The target was an HPr family phosphocarrier protein from an unclassified Arthrobacter, possibly a single domain of it. The site lay across two helices and the loops following them, including the C-terminal tail.

Target sequence: MYTRKATVAASVGLHARPAAVFVRAVNQTGLPVTLTKDGTAIVDGRSLLEVMSADFRHGTVVEIAVGTCDADEKAIRKAVDHLADLLHTDLTDPS

Starting nanobody: QVQLVESGGGLVQAGASLRLSCAASGSIKDYKIWSMGWYRQAPGKQRELVAAIIVEINLTNYADSVKGRFTISRDRAKNMVYLQMNSLKPEDTAVYYCNFLILYGKRREFSWGQGTQVTVSS

Backbone model:
Amino acid sequence: MYTRKATVAASVGLHARPAAVFVRAVNQTGLPVTLTKDGTAIVDGRSLLEVMSADFRHGTVVEIAVGTCDADEKAIRKAVDHLADLLHTDLTDPS
Amino acid sequence: QVQLVESGGGLVQAGASLRLSCAASGSIKDYKIWSMGWYRQAPGKQRELVAAIIVEINLTNYADSVKGRFTISRDRAKNMVYLQMNSLKPEDTAVYYCNFLILYGKRREFSWGQGTQVTVSS
């Protein structure tokens, strides 16, 4: 299973607008994306409630993966890498 | 800021086709588009994703209810996105919104249009 680690760059963590932006991006891929941080339960990246409840703070290293699906393995790798790159940006207010 | 304008909506009979267009414009230079998408919202229902393109990796995704009937496409030169809607059904009746996830500098923004009404009569 392909996985990628990424560090949450958003200063407020994956809460409020940063979480909404990230979760919408996940849903746009159409893939069953999961998030974990070391030693915790798997979080559904498609669920805003779950992502916010997981409390992914600024600087947290999150492991991004895709659960069981029929998608092409190359497409999965590209999507996971692209989502990791998105987490490395500050998803806070665009002003 | 980037402004999005949808067009192409209207009233049609079941089985007909429509093509929605969405153009991006604005004063901000040096932005990149992460994704382009179409959402819809029927009265009393939640806004739902219809189709999206993740631009740099050219990944497309469709809601199950529209697979095989709708096709999302884009014009790279003009920063436009299209939704070709074939075999329309009354349940496709909704306001359709285009949506871009835009990158400029270190910032990210989900930009929305004002929406275009699509009404499909039986």

All structures and binding outcomes here were computed, and none came from an assay. Numbering ran sequentially along each chain, not by an antibody scheme. Mutated residues were always the binder's, and the partners they touched were the target's.

Round 1 tried Ala52His/Asn61His in CDR2. Ala52 had rested against Gln28, while Asn61 hydrogen-bonded to the Asn27 backbone and touched Thr29 and Gly30. With these mutations, predicted affinity fell sharply. No reliable pose emerged, perhaps because the rings crowded this helix end.

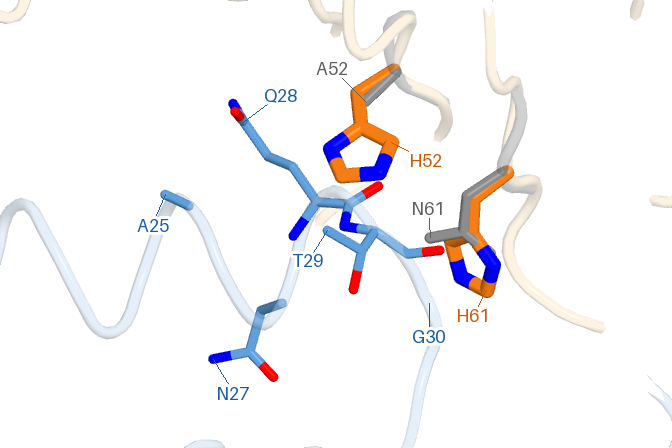
Ala52His/Asn61His overlaid on the earlier pose near Asn27, Gln28 and Thr29, with old side chains gray, new ones orange and target residues blue. Dashes in these pictures mark polar contacts in a single prediction; some don't hold up in repeat predictions, and the text doesn't count them.

Round 2 made Lys29Ser/Trp34Leu/Glu109Gly. In CDR1, Lys29 had no steady partner, while Trp34 lay against Ala25, His82, Leu83 and Leu86 and hydrogen-bonded to His82. Glu109 in CDR3 grazed Pro94. Compared with the best design so far, the variant showed a large loss of predicted affinity. Its placement was uncertain, and losing the broad indole seemed the likeliest cause.

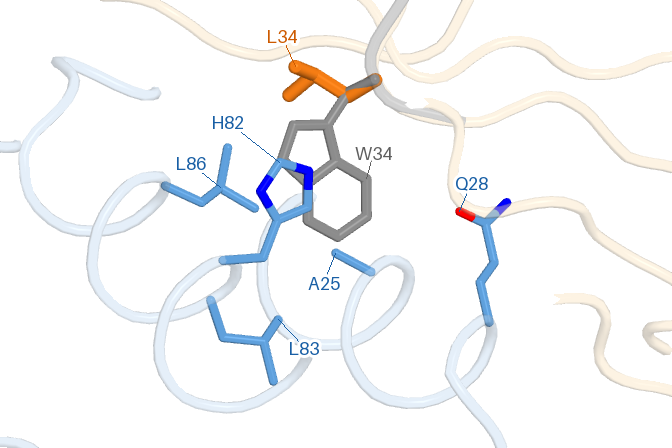
Trp34Leu overlaid on the earlier pose near Ala25, His82 and Leu86.

Round 3 introduced Ser35Val/Leu101Phe/Tyr104Val. Ser35 had hydrogen-bonded to Gln28; in CDR3, Leu101 brushed Val21, Ala25 and Leu86, and Tyr104 had no lasting contact. Once mutated, the binder was expected to grip about as tightly as before. It sat differently, with Val35 on His15 and Ala16, Phe101 on Val12 and His15, and Val104 free. The new contacts may have offset the old, and the mutations were not kept.

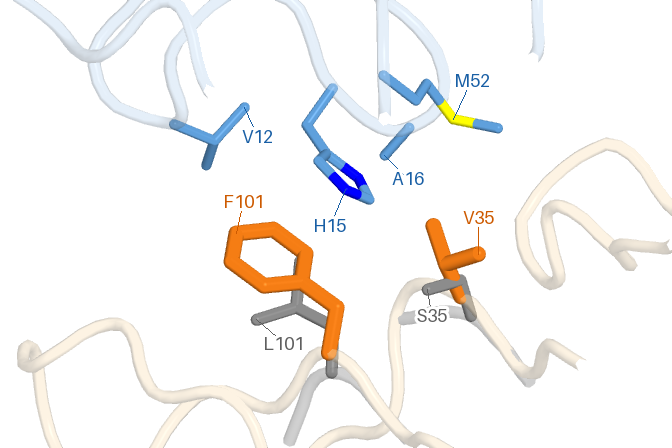
Ser35Val/Leu101Phe near Val12, His15 and Ala16, with the old binder overlaid on the new pose.

Round 4 paired Tyr104Val/Phe110Ile in CDR3. Tyr104 had been free, and Phe110 leaned on Arg24 and Gln28. The change seemed to hurt predicted binding badly. No dependable pose formed; branched isoleucine may have been a poor substitute for a flat ring against those long side chains.

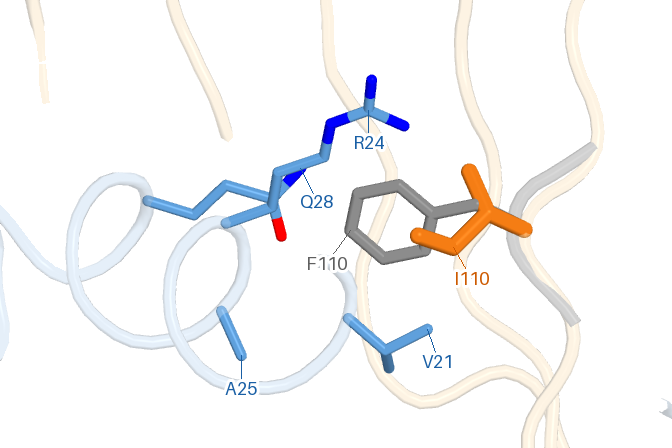
Phe110Ile overlaid on the earlier pose near Arg24 and Gln28.

Round 5 tested Ile57Leu/Tyr104Arg/Arg108Lys. Ile57 in CDR2 had covered Lys78, Ala79 and His82, and Tyr104 had no partner. Arg108 lay along Leu86, Thr89 and Leu91, hydrogen-bonding to Thr89. Following these mutations, the binder was predicted to bind far more weakly. It had no convincing pose, and the old contacts did not reveal which mutation was responsible.

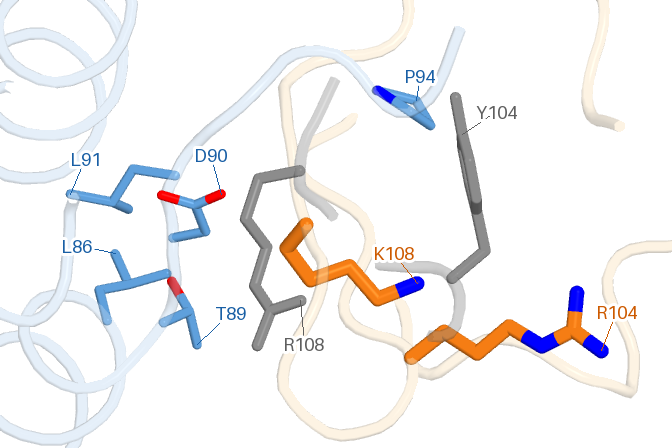
Arg108Lys/Tyr104Arg near Leu86, Thr89 and Leu91.

Round 6 brought Ile54Gln/Ile57Asp/Glu109Leu. Ile54 in CDR2 had touched Gln28 and Thr29, Ile57 the Lys78 to His82 patch, and Glu109 only the edge of Pro94. Through these mutations, computed affinity dropped steeply. The pose was unresolved, plausibly because polar groups replaced the nonpolar cover over both helices.

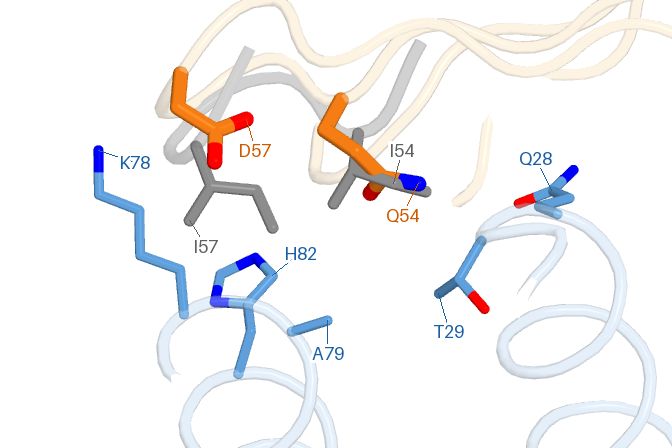
Ile54Gln/Ile57Asp overlaid on the earlier pose near Gln28, Thr29, Lys78 and His82.

Round 7 made Ala52Gly/Ile54Val/Ile57Thr, where the old side chains had together met Gln28, Thr29, Lys78, Ala79 and His82. Against the best design so far, this binder showed a heavy loss of modelled affinity. It could not be placed reliably. Each side chain had shrunk, which probably left gaps.

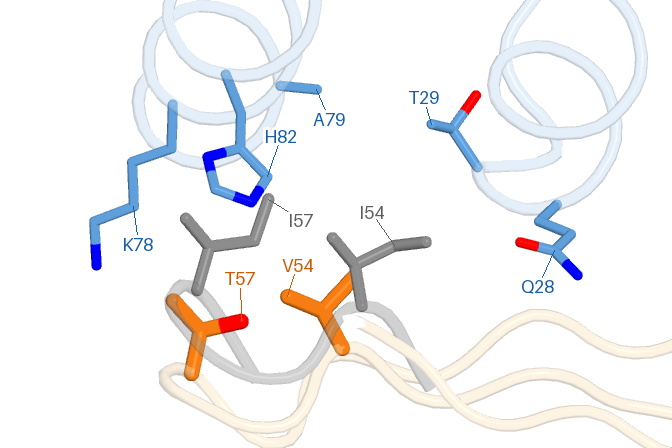
Ile54Val/Ile57Thr overlaid on the earlier pose near Thr29, Ala79 and His82.

Round 8 tried Leu101Pro/Arg107Gln/Arg108Tyr. Leu101 had skimmed Val21, Ala25 and Leu86, Arg107 touched Ser95, and Arg108 met Leu86, Thr89 and Leu91. Once these were made, the expected grip was much looser. No trustworthy pose remained. Proline may have distorted CDR3, or the acidic tail may have favored the lost positive charges.

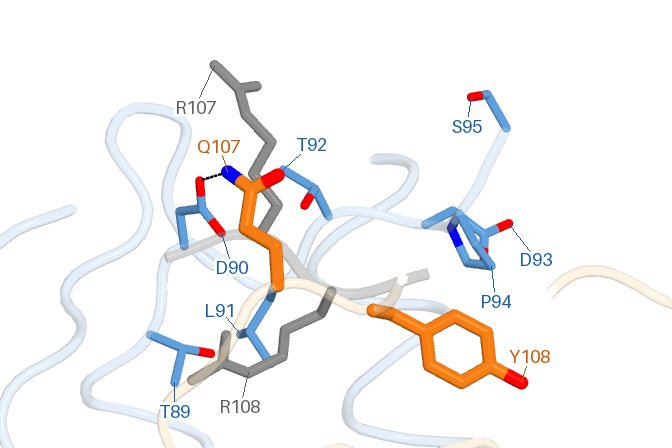
Arg108Tyr/Arg107Gln near Thr89, Asp90, Asp93 and Ser95.

Round 9 combined Ile57Pro/Asn61His/Arg108Leu. The old residues had contacted Lys78, Ala79 and His82; Asn27, Thr29 and Gly30; and Leu86, Thr89 and Leu91, respectively. The combination appeared to do great harm to predicted binding. Its pose was indeterminate. Proline could have bent CDR2, and His61 was shared with round 1, but neither was isolated.

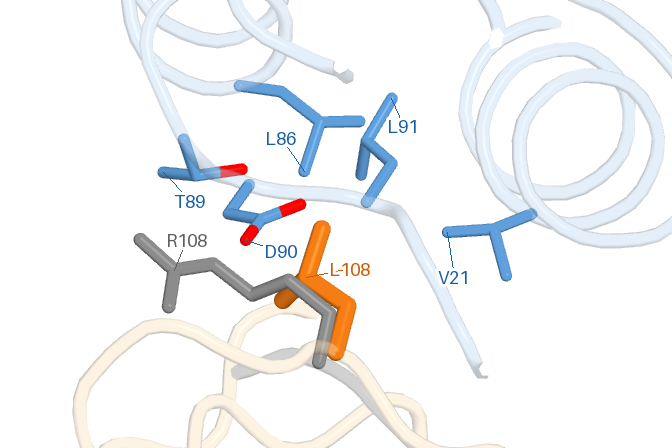
Arg108Leu near Leu86, Thr89 and Leu91.

Round 10 applied Ala52Leu/Ile54Ser/Leu59Phe to CDR2. Ala52 had met Gln28, Leu59 had met Thr29, and Ile54 touched both. Afterwards, computed binding was far weaker. No firm pose was found, suggesting that this surface tolerated little redistribution of bulk.

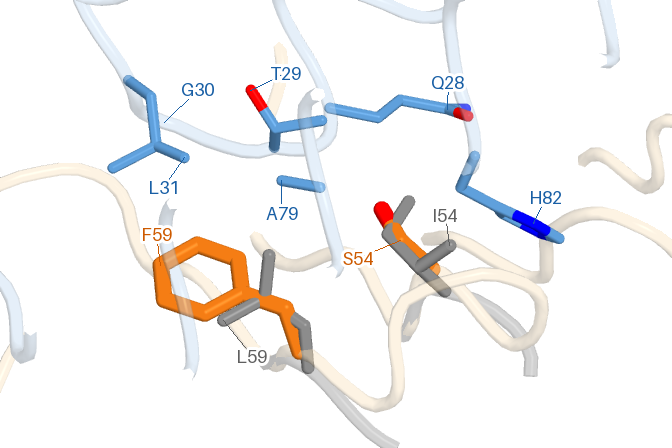
Ile54Ser/Leu59Phe overlaid on the earlier pose near Gln28, Thr29 and Gly30.

Round 11 tested Ser35Thr/Asn99Asp/Arg107Gly. Ser35 and CDR3's Asn99 had both hydrogen-bonded to Gln28, and Arg107 touched Ser95. With these mutations, predicted affinity fell. Thr35 and Asp99 kept the bonds to Gln28, Asp99 added a salt bridge to Arg24, and Gly107 only brushed Pro94. However, the binder's Trp34, Ile54 and Glu56 lost contact with Leu83, Gln28 and His82, respectively, which may have outweighed the new ion pair.

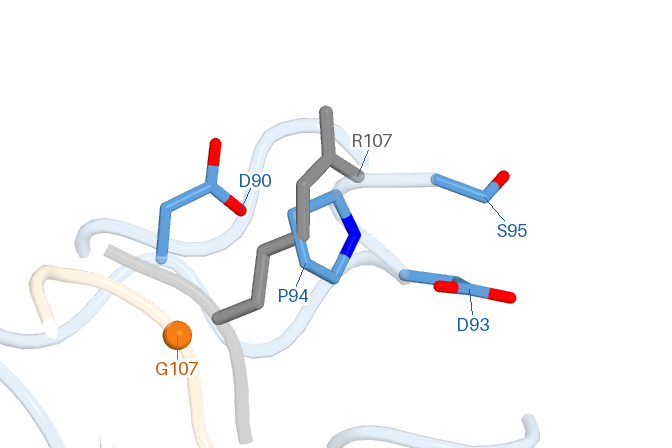
Arg107Gly near Asp93, Pro94 and Ser95.

Round 12 introduced Ser35Asn/Tyr104Phe/Arg108Leu. Ser35 had bonded to Gln28, Tyr104 was free, and Arg108 lay on Leu86, Thr89 and Leu91. Compared with the best design so far, the variant showed a large gain in predicted affinity and replaced it. Asn35 hydrogen-bonded to both Gln28 and His82, its longer amide apparently bridging the helices. Leu108 kept the old packing and made a backbone hydrogen bond to Arg17, while Phe104 stayed free.

The binder's Trp34 gave up Ala25, Leu83 and its His82 bond but reached Asp85, and framework residues Tyr39 and Trp112 settled against the target's Arg24. No mutation could be credited alone, though Leu108 evidently did not preclude a good pose.

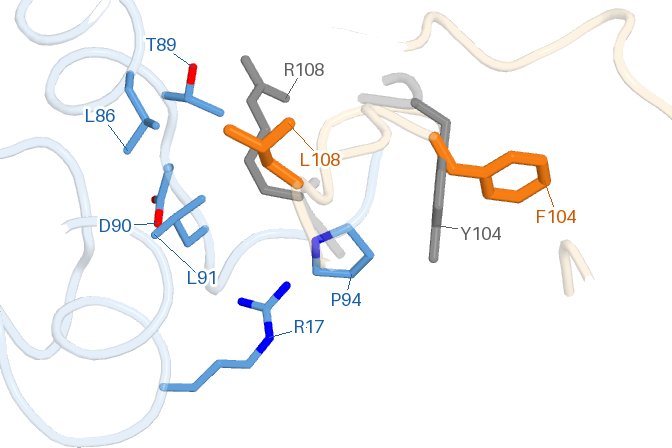
Arg108Leu/Tyr104Phe near Arg17, Leu86, Thr89 and Leu91.

Round 13 made Ile54Val/Glu109Asp/Phe110Arg on this new base. Ile54 had touched Thr29 and His82, Glu109 formed a salt bridge with Arg17, and Phe110 covered Val21, Arg24, Ala25 and Gln28. Once altered, the binder was expected to hold far more loosely. No reliable pose emerged. Arg110 may have repelled the target's Arg24, and both other side chains had lost reach.

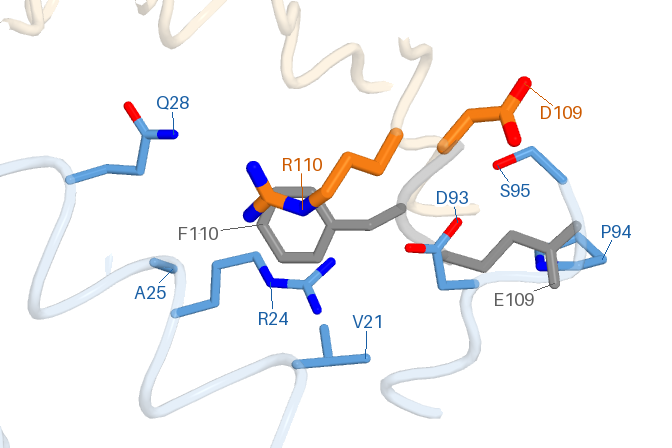
Phe110Arg/Glu109Asp near Val21, Arg24 and Gln28.

Round 14 paired Leu101Glu/Phe110Leu. Leu101 had grazed Val21 and Leu86, and Phe110 lay on Val21, Arg24, Ala25 and Gln28. The change seemed to hurt modelled binding severely. Placement was uncertain, perhaps because a charge approached nonpolar residues just as the ring was removed.

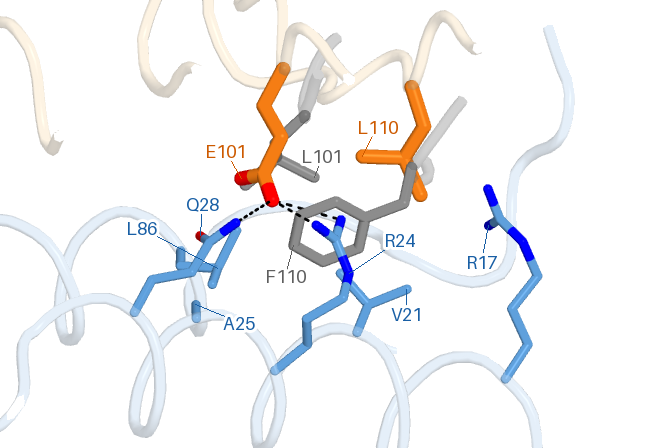
Phe110Leu/Leu101Glu near Val21, Arg24 and Leu86.

Round 15 tried Leu103Arg/Leu108Ala in CDR3. Leu103 had no steady partner; Leu108 touched Leu86, Thr89 and Leu91 and bonded through its backbone to Arg17. Following these mutations, predicted binding was stronger, and both were kept. Arg103 and Ala108 each rested on Thr89. The binder's Ile54, Ile57 and Leu59 gained contact with Gln28, Ala79 and Thr29, respectively, although its Asn61 lost a bond to the Gln28 backbone. Less bulk at position 108 may have let the binder reseat, or Arg103 may have suited the acidic tail.

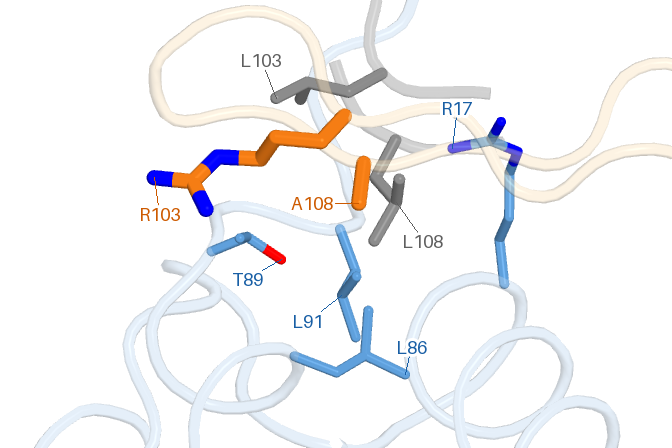
Leu108Ala/Leu103Arg near Leu86, Thr89 and Leu91.

Round 16 brought Ile102Leu/Lys106Gly/Glu109Gly, all in CDR3. Ile102 had been free, Lys106 shared a backbone hydrogen bond with Asp90, and Glu109 by now only grazed Asp93. Through these mutations, computed affinity rose, giving a new best design so far. Gly106 kept the backbone bond, Leu102 brushed Pro94, and Gly109 skimmed Val21, Thr92 and Pro94. Tyr31 in the binder's CDR1 also came to rest on Pro94. The glycines may have eased the loop against the tail while removing a negative charge near Asp93.

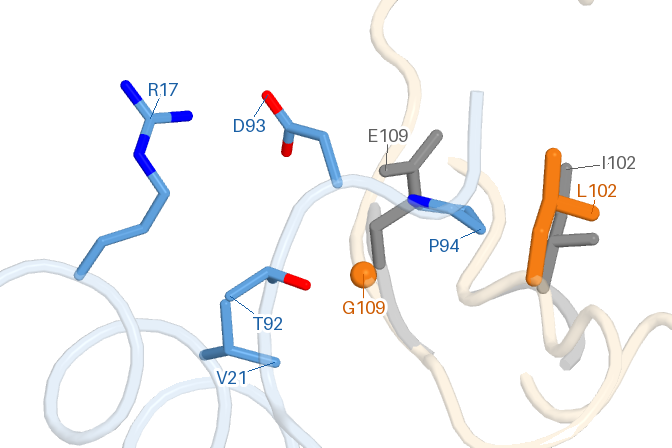
Glu109Gly/Ile102Leu near Val21, Thr92, Asp93 and Pro94.

Round 17 tested Tyr31Ser/Asn61Leu/Phe110Ala. Tyr31 had touched Pro94, Asn61 bonded to the Asn27 backbone beside Thr29 and Gly30, and Phe110 covered Val21, Arg24 and Gln28. Relative to the best design so far, predicted affinity suffered a large loss. The pose changed, leaving Ser31 and Ala110 without steady partners and Leu61 on the target's Leu48 and Leu49. Removing the rings and the amide together probably unmoored the binder.

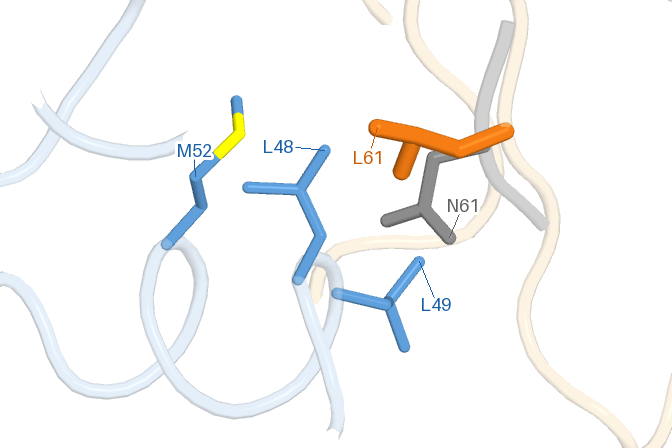
Asn61Leu near the target's Leu48, Leu49 and Met52, with the old binder overlaid on the new pose.

The best design overall came from round 16, with a confidently modelled interface and far stronger predicted binding than the start. It carried Ser35Asn/Ile102Leu/Leu103Arg/Tyr104Phe/Lys106Gly/Arg108Ala/Glu109Gly.

Final nanobody: QVQLVESGGGLVQAGASLRLSCAASGSIKDYKIWNMGWYRQAPGKQRELVAAIIVEINLTNYADSVKGRFTISRDRAKNMVYLQMNSLKPEDTAVYYCNFLLRFGGRAGFSWGQGTQVTVSS

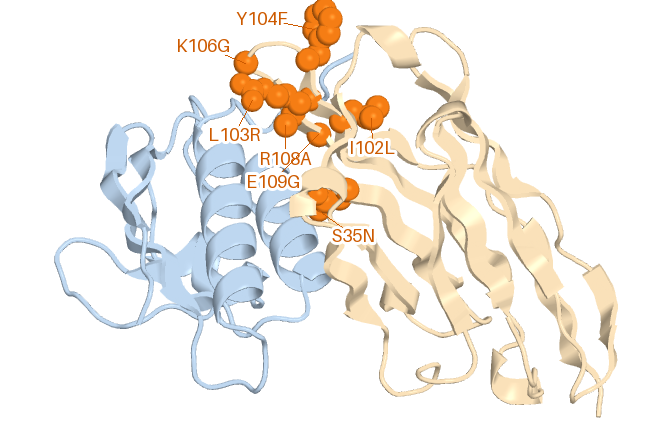
The final complex, with the target pale blue, the binder pale orange and side chains differing from the start as orange spheres.

The predictions favored a binder that surrounded the target's Gln28 with hydrogen-bonding side chains: Asn35, which also reached His82, together with Tyr39 and Asn99. They favored aromatic rings on the helices, with Trp34 over His82 and Leu86, and Phe110, Tyr39 and Trp112 around Arg24. In CDR2, the preferred set was small Ala52, aliphatic Ile54, Ile57 and Leu59, and an amide at position 61 for the target's Asn27 backbone. Along the tail, they favored small CDR3 residues at 106, 108 and 109, with the backbone of Gly106 bonding to Asp90 and that of Ala108 to Asp90 and Thr92. The binder's Arg103 lay on Thr89, and its Tyr31 and Arg107 on Pro94.

The predictions disfavored variants that replaced Trp34 or Phe110, reshaped the CDR2 contact residues, or put proline or acid at binder positions 57 or 101. Because mutations always came in groups, these preferences remained inferences about individual positions.